The target, a DUF1918 domain-containing protein from Kutzneria: MYAEAGDMLVVESFSIGRPGKRGLILEVRGADGAPPYVVRWLESSREATVFPGPDARVVRAAGAAPRG

The starting binder, a 125-residue nanobody: QVQLQESGGGLVQPGGSLRLSCAASGFTDSNYMMGWFRQAPGKEREFVAASIISGPYNNYADSVKGRFTISTDNAKNTVYLQMNSLNSGDTAVYYCAAAGWIGGAYTFSDEDGYWGQGTQVTVSS

Predicted complex (target, then binder):
Amino acid sequence: MYAEAGDMLVVESFSIGRPGKRGLILEVRGADGAPPYVVRWLESSREATVFPGPDARVVRAAGAAPRG
Amino acid sequence: QVQLQESGGGLVQPGGSLRLSCAASGFTDSNYMMGWFRQAPGKEREFVAASIISGPYNNYADSVKGRFTISTDNAKNTVYLQMNSLNSGDTAVYYCAAAGWIGGAYTFSDEDGYWGQGTQVTVSS
Repeated sequence: MYAEAGDMLVVESFSIGRPGKRGLILEVRGADGAPPYVVRWLESSREATVFPGPDARVVRAAGAAPRG
Repeated sequence: QVQLQESGGGLVQPGGSLRLSCAASGFTDSNYMMGWFRQAPGKEREFVAASIISGPYNNYADSVKGRFTISTDNAKNTVYLQMNSLNSGDTAVYYCAAAGWIGGAYTFSDEDGYWGQGTQVTVSS
């Protein structure tokens, strides 16, 4: 998994009536874009250090230039 | 009911080594991550290292990579941090932390995570 500050972390829910979580990645604390990420959750505005599981994904910020 | 107990902190000379231990109790689920954060005076608490208690994933902050080693004893629900080549920048209170698998992630936060009381590590010349 790779992320940069400004990207969105998306954790989907497969349960009926349970919306997924989205958070703004504020900082990348792992090497080479790897977890953990400091994330501000959009719904709660709370911050956490997060190690995402395999069902989470990183969405690049809109208008962000590709790396390289 | 989750309780974390750190030990192993102390005063050490630059270039020295210490080994921290943290024993966990009260978990009813075997899928959790344990790790270490630290807080120096006047600074925010920062990530140091973490490992999944039942898996091979170890992660380190860049500032400690190559000098610190995290390991686990699954039978005792204990995590260890071997700290080598210590320098004055490593002086801090070291907190053991734990996070269960919730919502597709392991999340360490002041409100949802489990934290020990801290153990002081001081590196002085």

The site centered on the target strand from Ala48 to Pro52 and its nearby loops. The binder's CDR3 loop ran alongside it, with Gly104, Tyr106 and Phe108 making backbone-to-backbone hydrogen bonds to target Gly53, Phe51 and Thr49, respectively. Binder residues Met33, Phe47, Ala50, Asn59, Tyr106 and Phe108 gathered around target Phe51.

Residues are numbered sequentially along each chain, with no antibody numbering scheme. Nothing was measured: every structure and every effect on binding here is a computed prediction. Each variant was made from the best design so far, called the parent.

Phe108→His, in CDR3, was predicted to be unfavorable for binding. Phenylalanine had paired its backbone with target Thr49 and rested against target Phe51, whereas the variant could not be placed reliably. Histidine's smaller, more polar ring may be a poor partner for that hydrophobic surface.

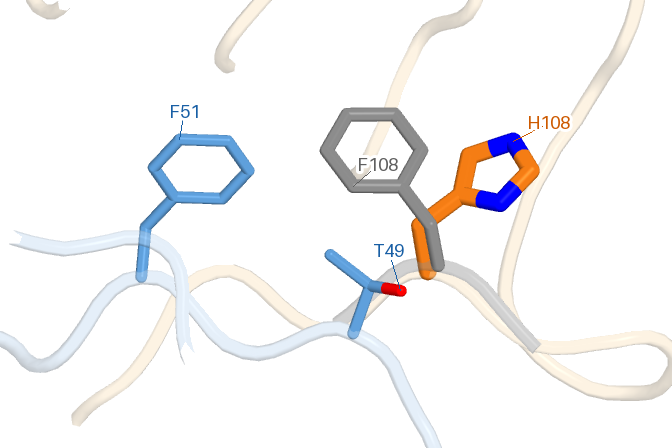
Phe108→His, with the old side chain in gray, the new one in orange and target Thr49 and Phe51 in blue. Each close-up shows one of several predicted models, with close polar atoms joined by dashes; the text goes by what most predictions agree on, which may be fewer bonds.

Compared with the parent, the CDR3 variant Tyr106→Thr ranked lower for predicted binding. Tyrosine had met target Phe51 through both packing and a backbone hydrogen bond. No convincing binding geometry emerged with threonine, which is probably too short to replace the ring.

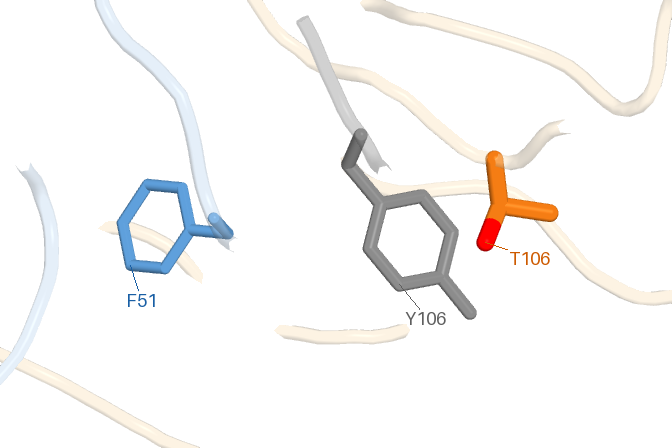
Tyr106→Thr beside target Phe51, with the variant laid onto the parent's pose.

The computed verdict on Tyr106→Glu/Glu111→Leu, both in CDR3, was greatly reduced binding. The pair removed a ring from beside target Phe51 and a salt bridge to target Arg46, leaving the binder's position uncertain. A carboxylate against a hydrophobic patch is likely to be costly, though this variant alone could not apportion the blame.

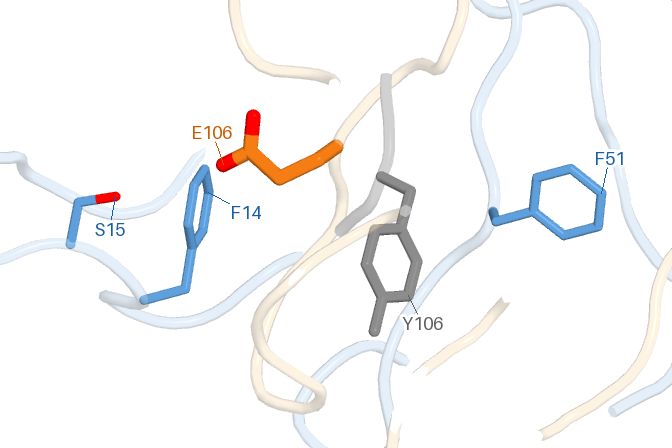
Tyr106→Glu with target Phe14, Ser15 and Phe51.

Under Glu111→Ile, the interface was predicted to become neither stronger nor weaker, and the parent stayed. Isoleucine still touched target Arg46 but could not form glutamate's salt bridge. That charge pair apparently contributed little, as is common where water competes for both partners.

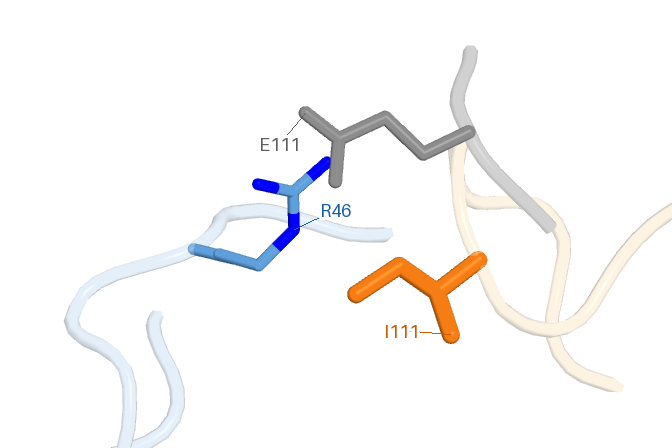
Glu111→Ile next to target Arg46.

The CDR3 pair Gly104→Tyr/Tyr106→Ala had an unfavorable modelled effect on binding. The original residues had hydrogen-bonded to the backbone of target Gly53 and Phe51, and the variant found no dependable fit. Adding a ring at 104 did not make up for removing one at 106, and either mutation could have done harm.

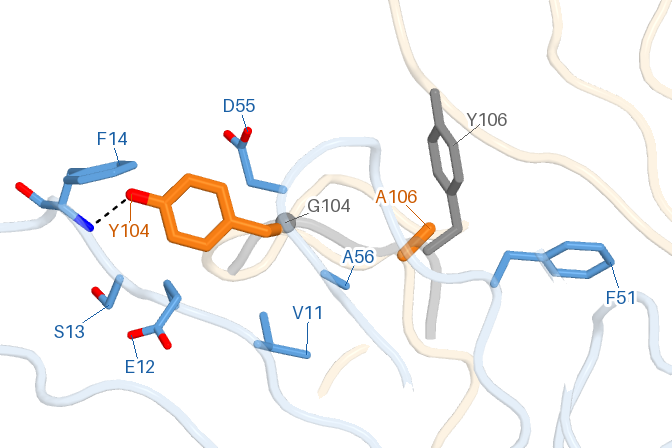
Gly104→Tyr/Tyr106→Ala among target residues including Val11, Phe14, Phe51 and Asp55.

Set against the parent, Trp101→Phe in CDR3 ranked higher for predicted binding and became the new parent. Tryptophan had lain against target Gly53 and Pro54, while phenylalanine in this model touched just Gly53. The smaller ring may sit more comfortably against that loop, but no added contact explained the gain.

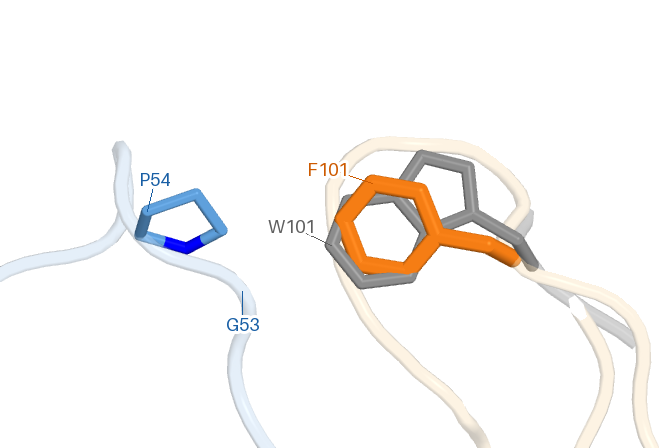
Trp101→Phe beside target Gly53 and Pro54.

For Gly104→Thr, the prediction was sharply reduced binding. Threonine touched and hydrogen-bonded to target Asp55, but the backbone bond to target Gly53 disappeared. Glycine can adopt conformations that are difficult for other residues, so a side chain here probably disturbed the backbone pairing more than the new contacts could repay.

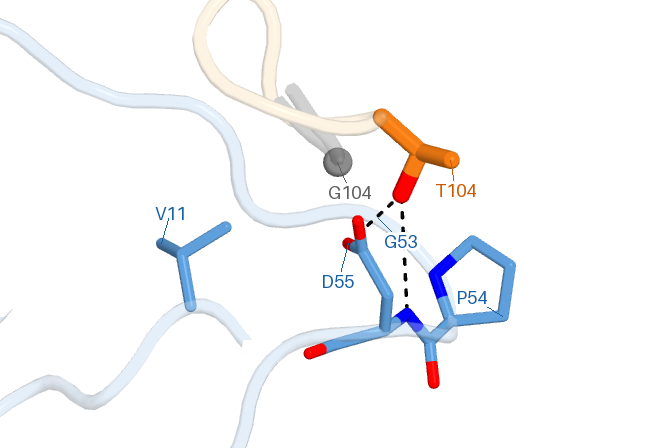
Gly104→Thr with target Val11, Gly53, Pro54 and Asp55.

With Tyr106→Ile, the interface was expected to become much weaker. Tyrosine's contacts with target Phe51 gave way to a complex too uncertain to interpret. Hydrophobicity alone seemed insufficient here, perhaps because a branched aliphatic side chain lacks the flat face of a ring.

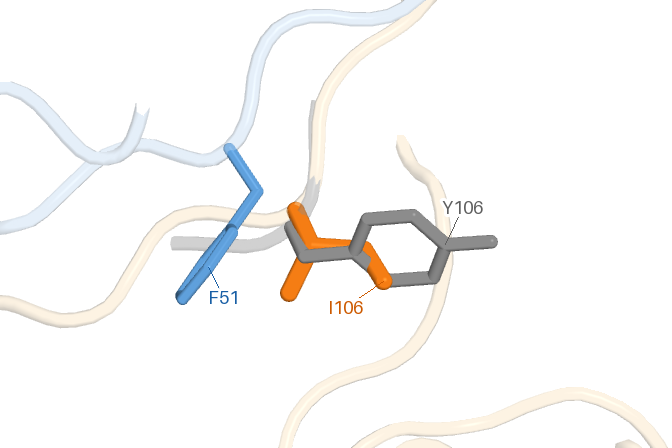
Tyr106→Ile next to target Phe51.

Asp112→Tyr, in CDR3, was computed to be strongly unfavorable for binding. Aspartate had made no consistent contact with the target, and the variant had no well-defined placement, so contacts did not explain the loss. One possibility is that Asp112 helps hold CDR3 in shape.

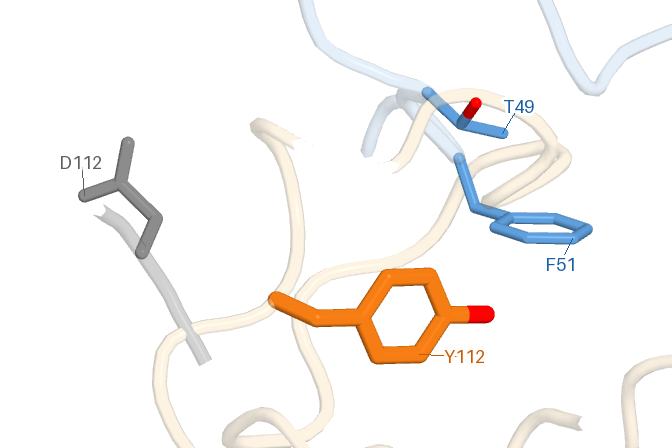
Asp112→Tyr laid onto the parent's pose, with target Thr49 and Phe51.

Relative to the parent, Phe108→Glu ranked far lower for modelled binding. Phenylalanine had bonded to the backbone of target Thr49 and leaned on target Phe51, but with glutamate no trustworthy arrangement was found. As with histidine, the likely trouble was a polar group in a place suited to a hydrophobic one.

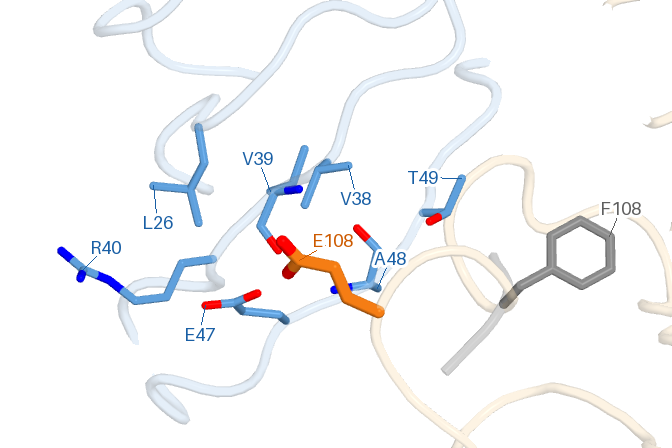
Phe108→Glu laid onto the parent's pose, with target residues including Arg40, Glu47, Ala48 and Thr49.

The predicted verdict on Tyr57→Val/Ala105→Val was improved binding, and both mutations were carried forward. In CDR2, Tyr57 had lacked a stable target contact, whereas Val57 met target Phe51. In CDR3, Ala105 had only grazed the target, whereas Val105 nestled against its Trp41, Val50 and Pro52, a hydrophobic patch well matched to valine.

The wider interface shifted too. Binder Phe47 reached target Arg29, binder Tyr60 formed a backbone hydrogen bond with target Ala31, and binder Asp62 touched the same alanine. Meanwhile, binder Phe47, Ala50 and Phe108 drew away from target Phe51. Neither valine was tried alone, so the credit belongs to the pair.

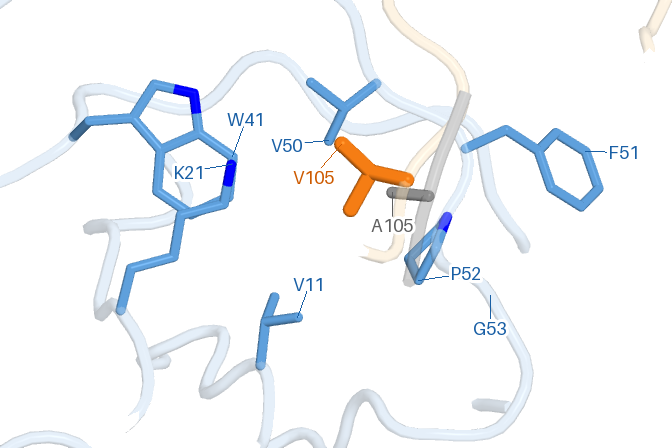
Ala105→Val among target residues including Trp41, Val50, Phe51 and Pro52.

Under Tyr106→Met, the modelled interface became far weaker. Methionine kept the backbone hydrogen bond to target Phe51 but lost the packing against it, and binder Gly103 lost a backbone hydrogen bond to target Lys21. This again suggested that the ring at 106 mattered in its own right, beyond the backbone carrying it.

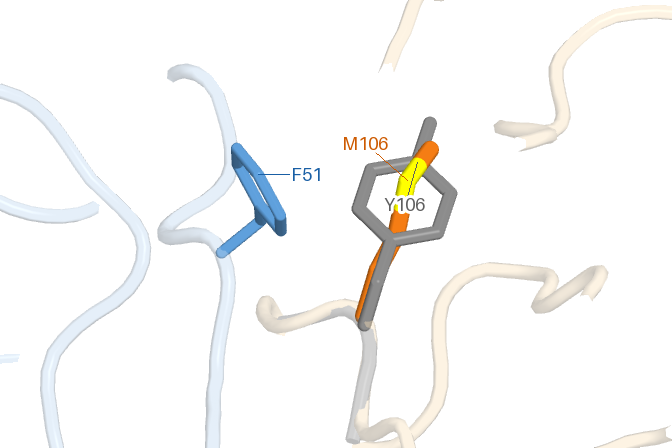
Tyr106→Met beside target Phe51.

Thr107→Arg/Phe108→Arg, in CDR3, had a strongly unfavorable predicted effect on binding. Arg107 touched target Val50 as threonine had, but Arg108 gave up the backbone bond to target Thr49, and binder Phe37 lost hold of that residue too. Adjacent long, positive side chains may have pried this end of the pairing open, although their effects were not separated.

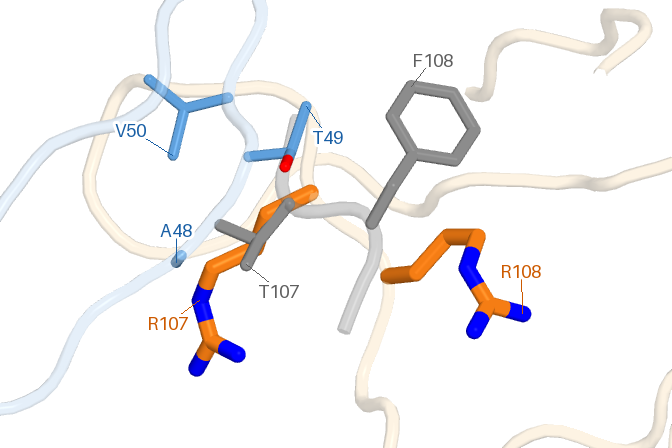
Thr107→Arg/Phe108→Arg along target Ala48, Thr49 and Val50.

Benchmarked against the parent, Glu111→Arg ranked about equally for predicted binding and was not kept. The salt bridge with target Arg46 became a contact between like charges, supporting the idea that charge mattered little here. The bond from binder Gly103 to target Lys21 also vanished, so its loss probably did not explain the Tyr106→Met result.

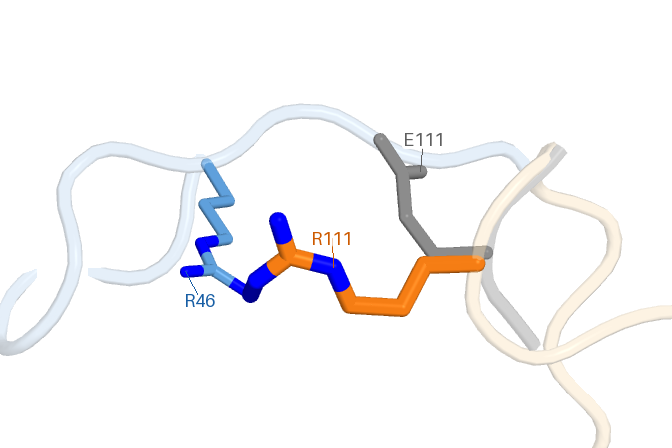
Glu111→Arg next to target Arg46.

The computed verdict on Ile52→Leu, in CDR2, was improved binding, making this variant the parent. Neither side chain engaged the target consistently, but binder Asn59 gained packing against target Pro35. Moving the side chain's branch point may have let CDR2 settle differently, which would make the benefit indirect.

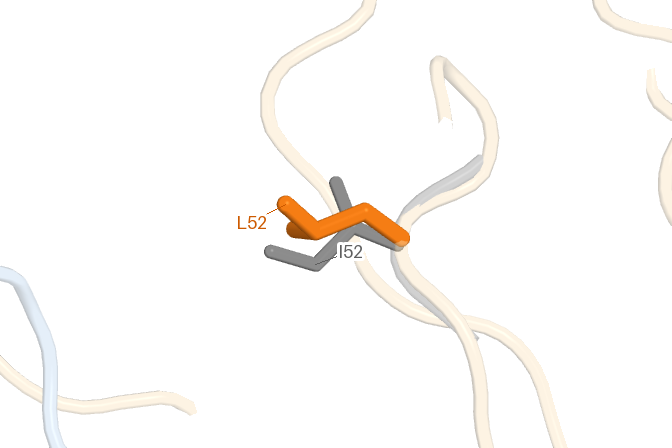
Ile52→Leu, with no target residue close enough to draw.

With Ser30→Asp, in CDR1, the predicted strength of the interface stayed about the same, so the parent was retained. Neither residue had a lasting contact with the target, and the added negative charge presumably had nothing there to attract or repel.

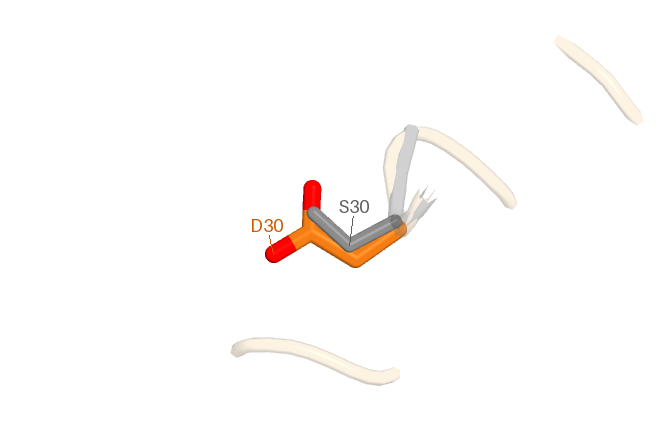
Ser30→Asp, with no target residue near enough to appear.

Pro56→Gly, in CDR2, was modelled as neutral for binding and was left behind. Swapping rigid proline for flexible glycine can alter a loop considerably, but neither made a steady target contact, and any added freedom seemed to matter little.

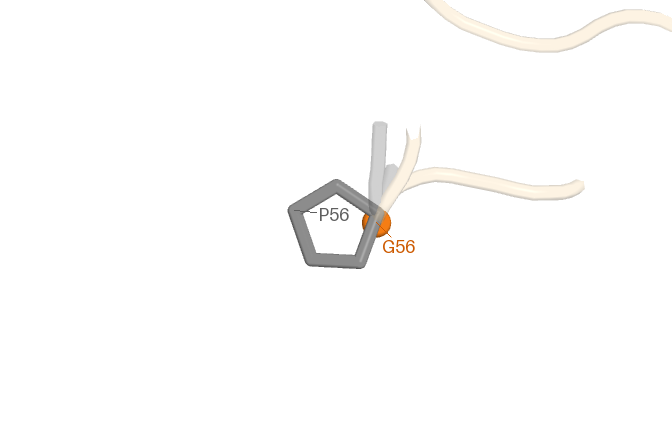
Pro56→Gly, too far from the target for any of its residues to be shown.

Compared with the parent, the CDR2 variant Ser54→Ile ranked about level for predicted binding and was not adopted. Like serine, isoleucine found no regular partner on the target, so its hydrophobic surface apparently went unused. Binder Val105 lost its contact with target Pro52 at no evident cost.

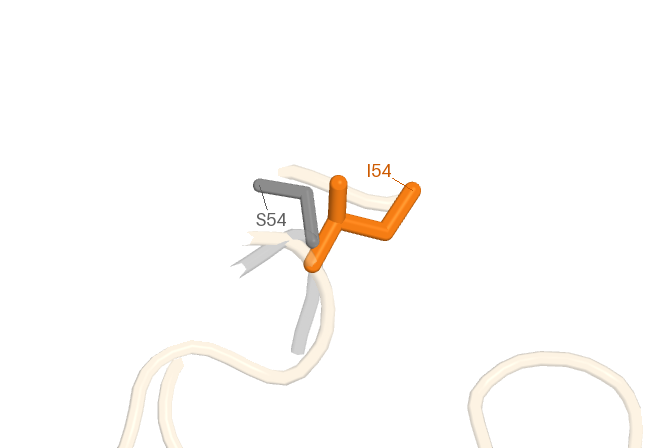
Ser54→Ile, with no target residue within drawing range.

The best design overall carried Ile52→Leu/Tyr57→Val/Trp101→Phe/Ala105→Val. It ranked far above the starting nanobody for predicted binding, with moderate confidence in the modelled interface.

Its sequence: QVQLQESGGGLVQPGGSLRLSCAASGFTDSNYMMGWFRQAPGKEREFVAASLISGPVNNYADSVKGRFTISTDNAKNTVYLQMNSLNSGDTAVYYCAAAGFIGGVYTFSDEDGYWGQGTQVTVSS

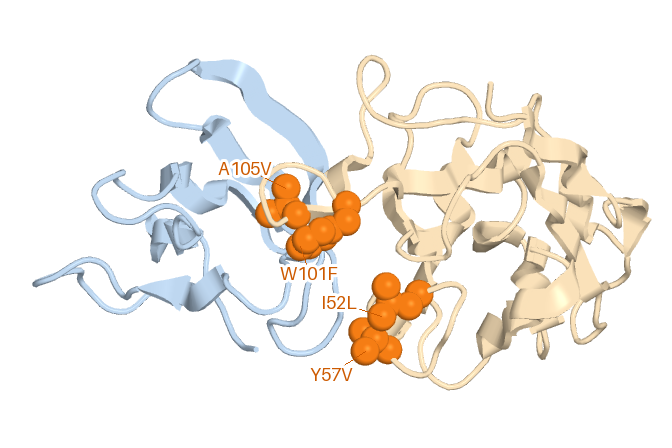
The final complex, with the target in pale blue, the binder in pale orange and the side chains that differ from the start as orange spheres.

Above all, the predictions favored a CDR3 that pairs with the target's backbone, joining binder positions 104, 106 and 108 to target Gly53, Phe51 and Thr49. They preferred glycine at 104, tyrosine at 106 and phenylalanine at 108, and every variant that replaced one of these fared worse. Phe108 no longer touched target Phe51 in the final model, so its ring may serve partly to support the loop.

Around that pairing, they favored close, largely hydrophobic packing. Binder Met33, Val57, Asn59 and Tyr106 surrounded target Phe51, while binder Val105 covered target Trp41, Val50 and Pro52, with the two valines supported only as a pair. In the binder, phenylalanine was preferred to tryptophan at 101, and leucine to isoleucine at 52. The framework widened the footprint through Phe37, Phe47, Tyr60, Asp62 and a salt bridge from Lys65 to target Asp32, though none of these positions was varied.

Charge at binder position 111 made little predicted difference, as did the mutations tried at 30, 54 and 56. The binder changes that the predictions argued against were bulk at 104, a non-aromatic residue at 106, a polar or charged one at 108, and tyrosine in place of Asp112.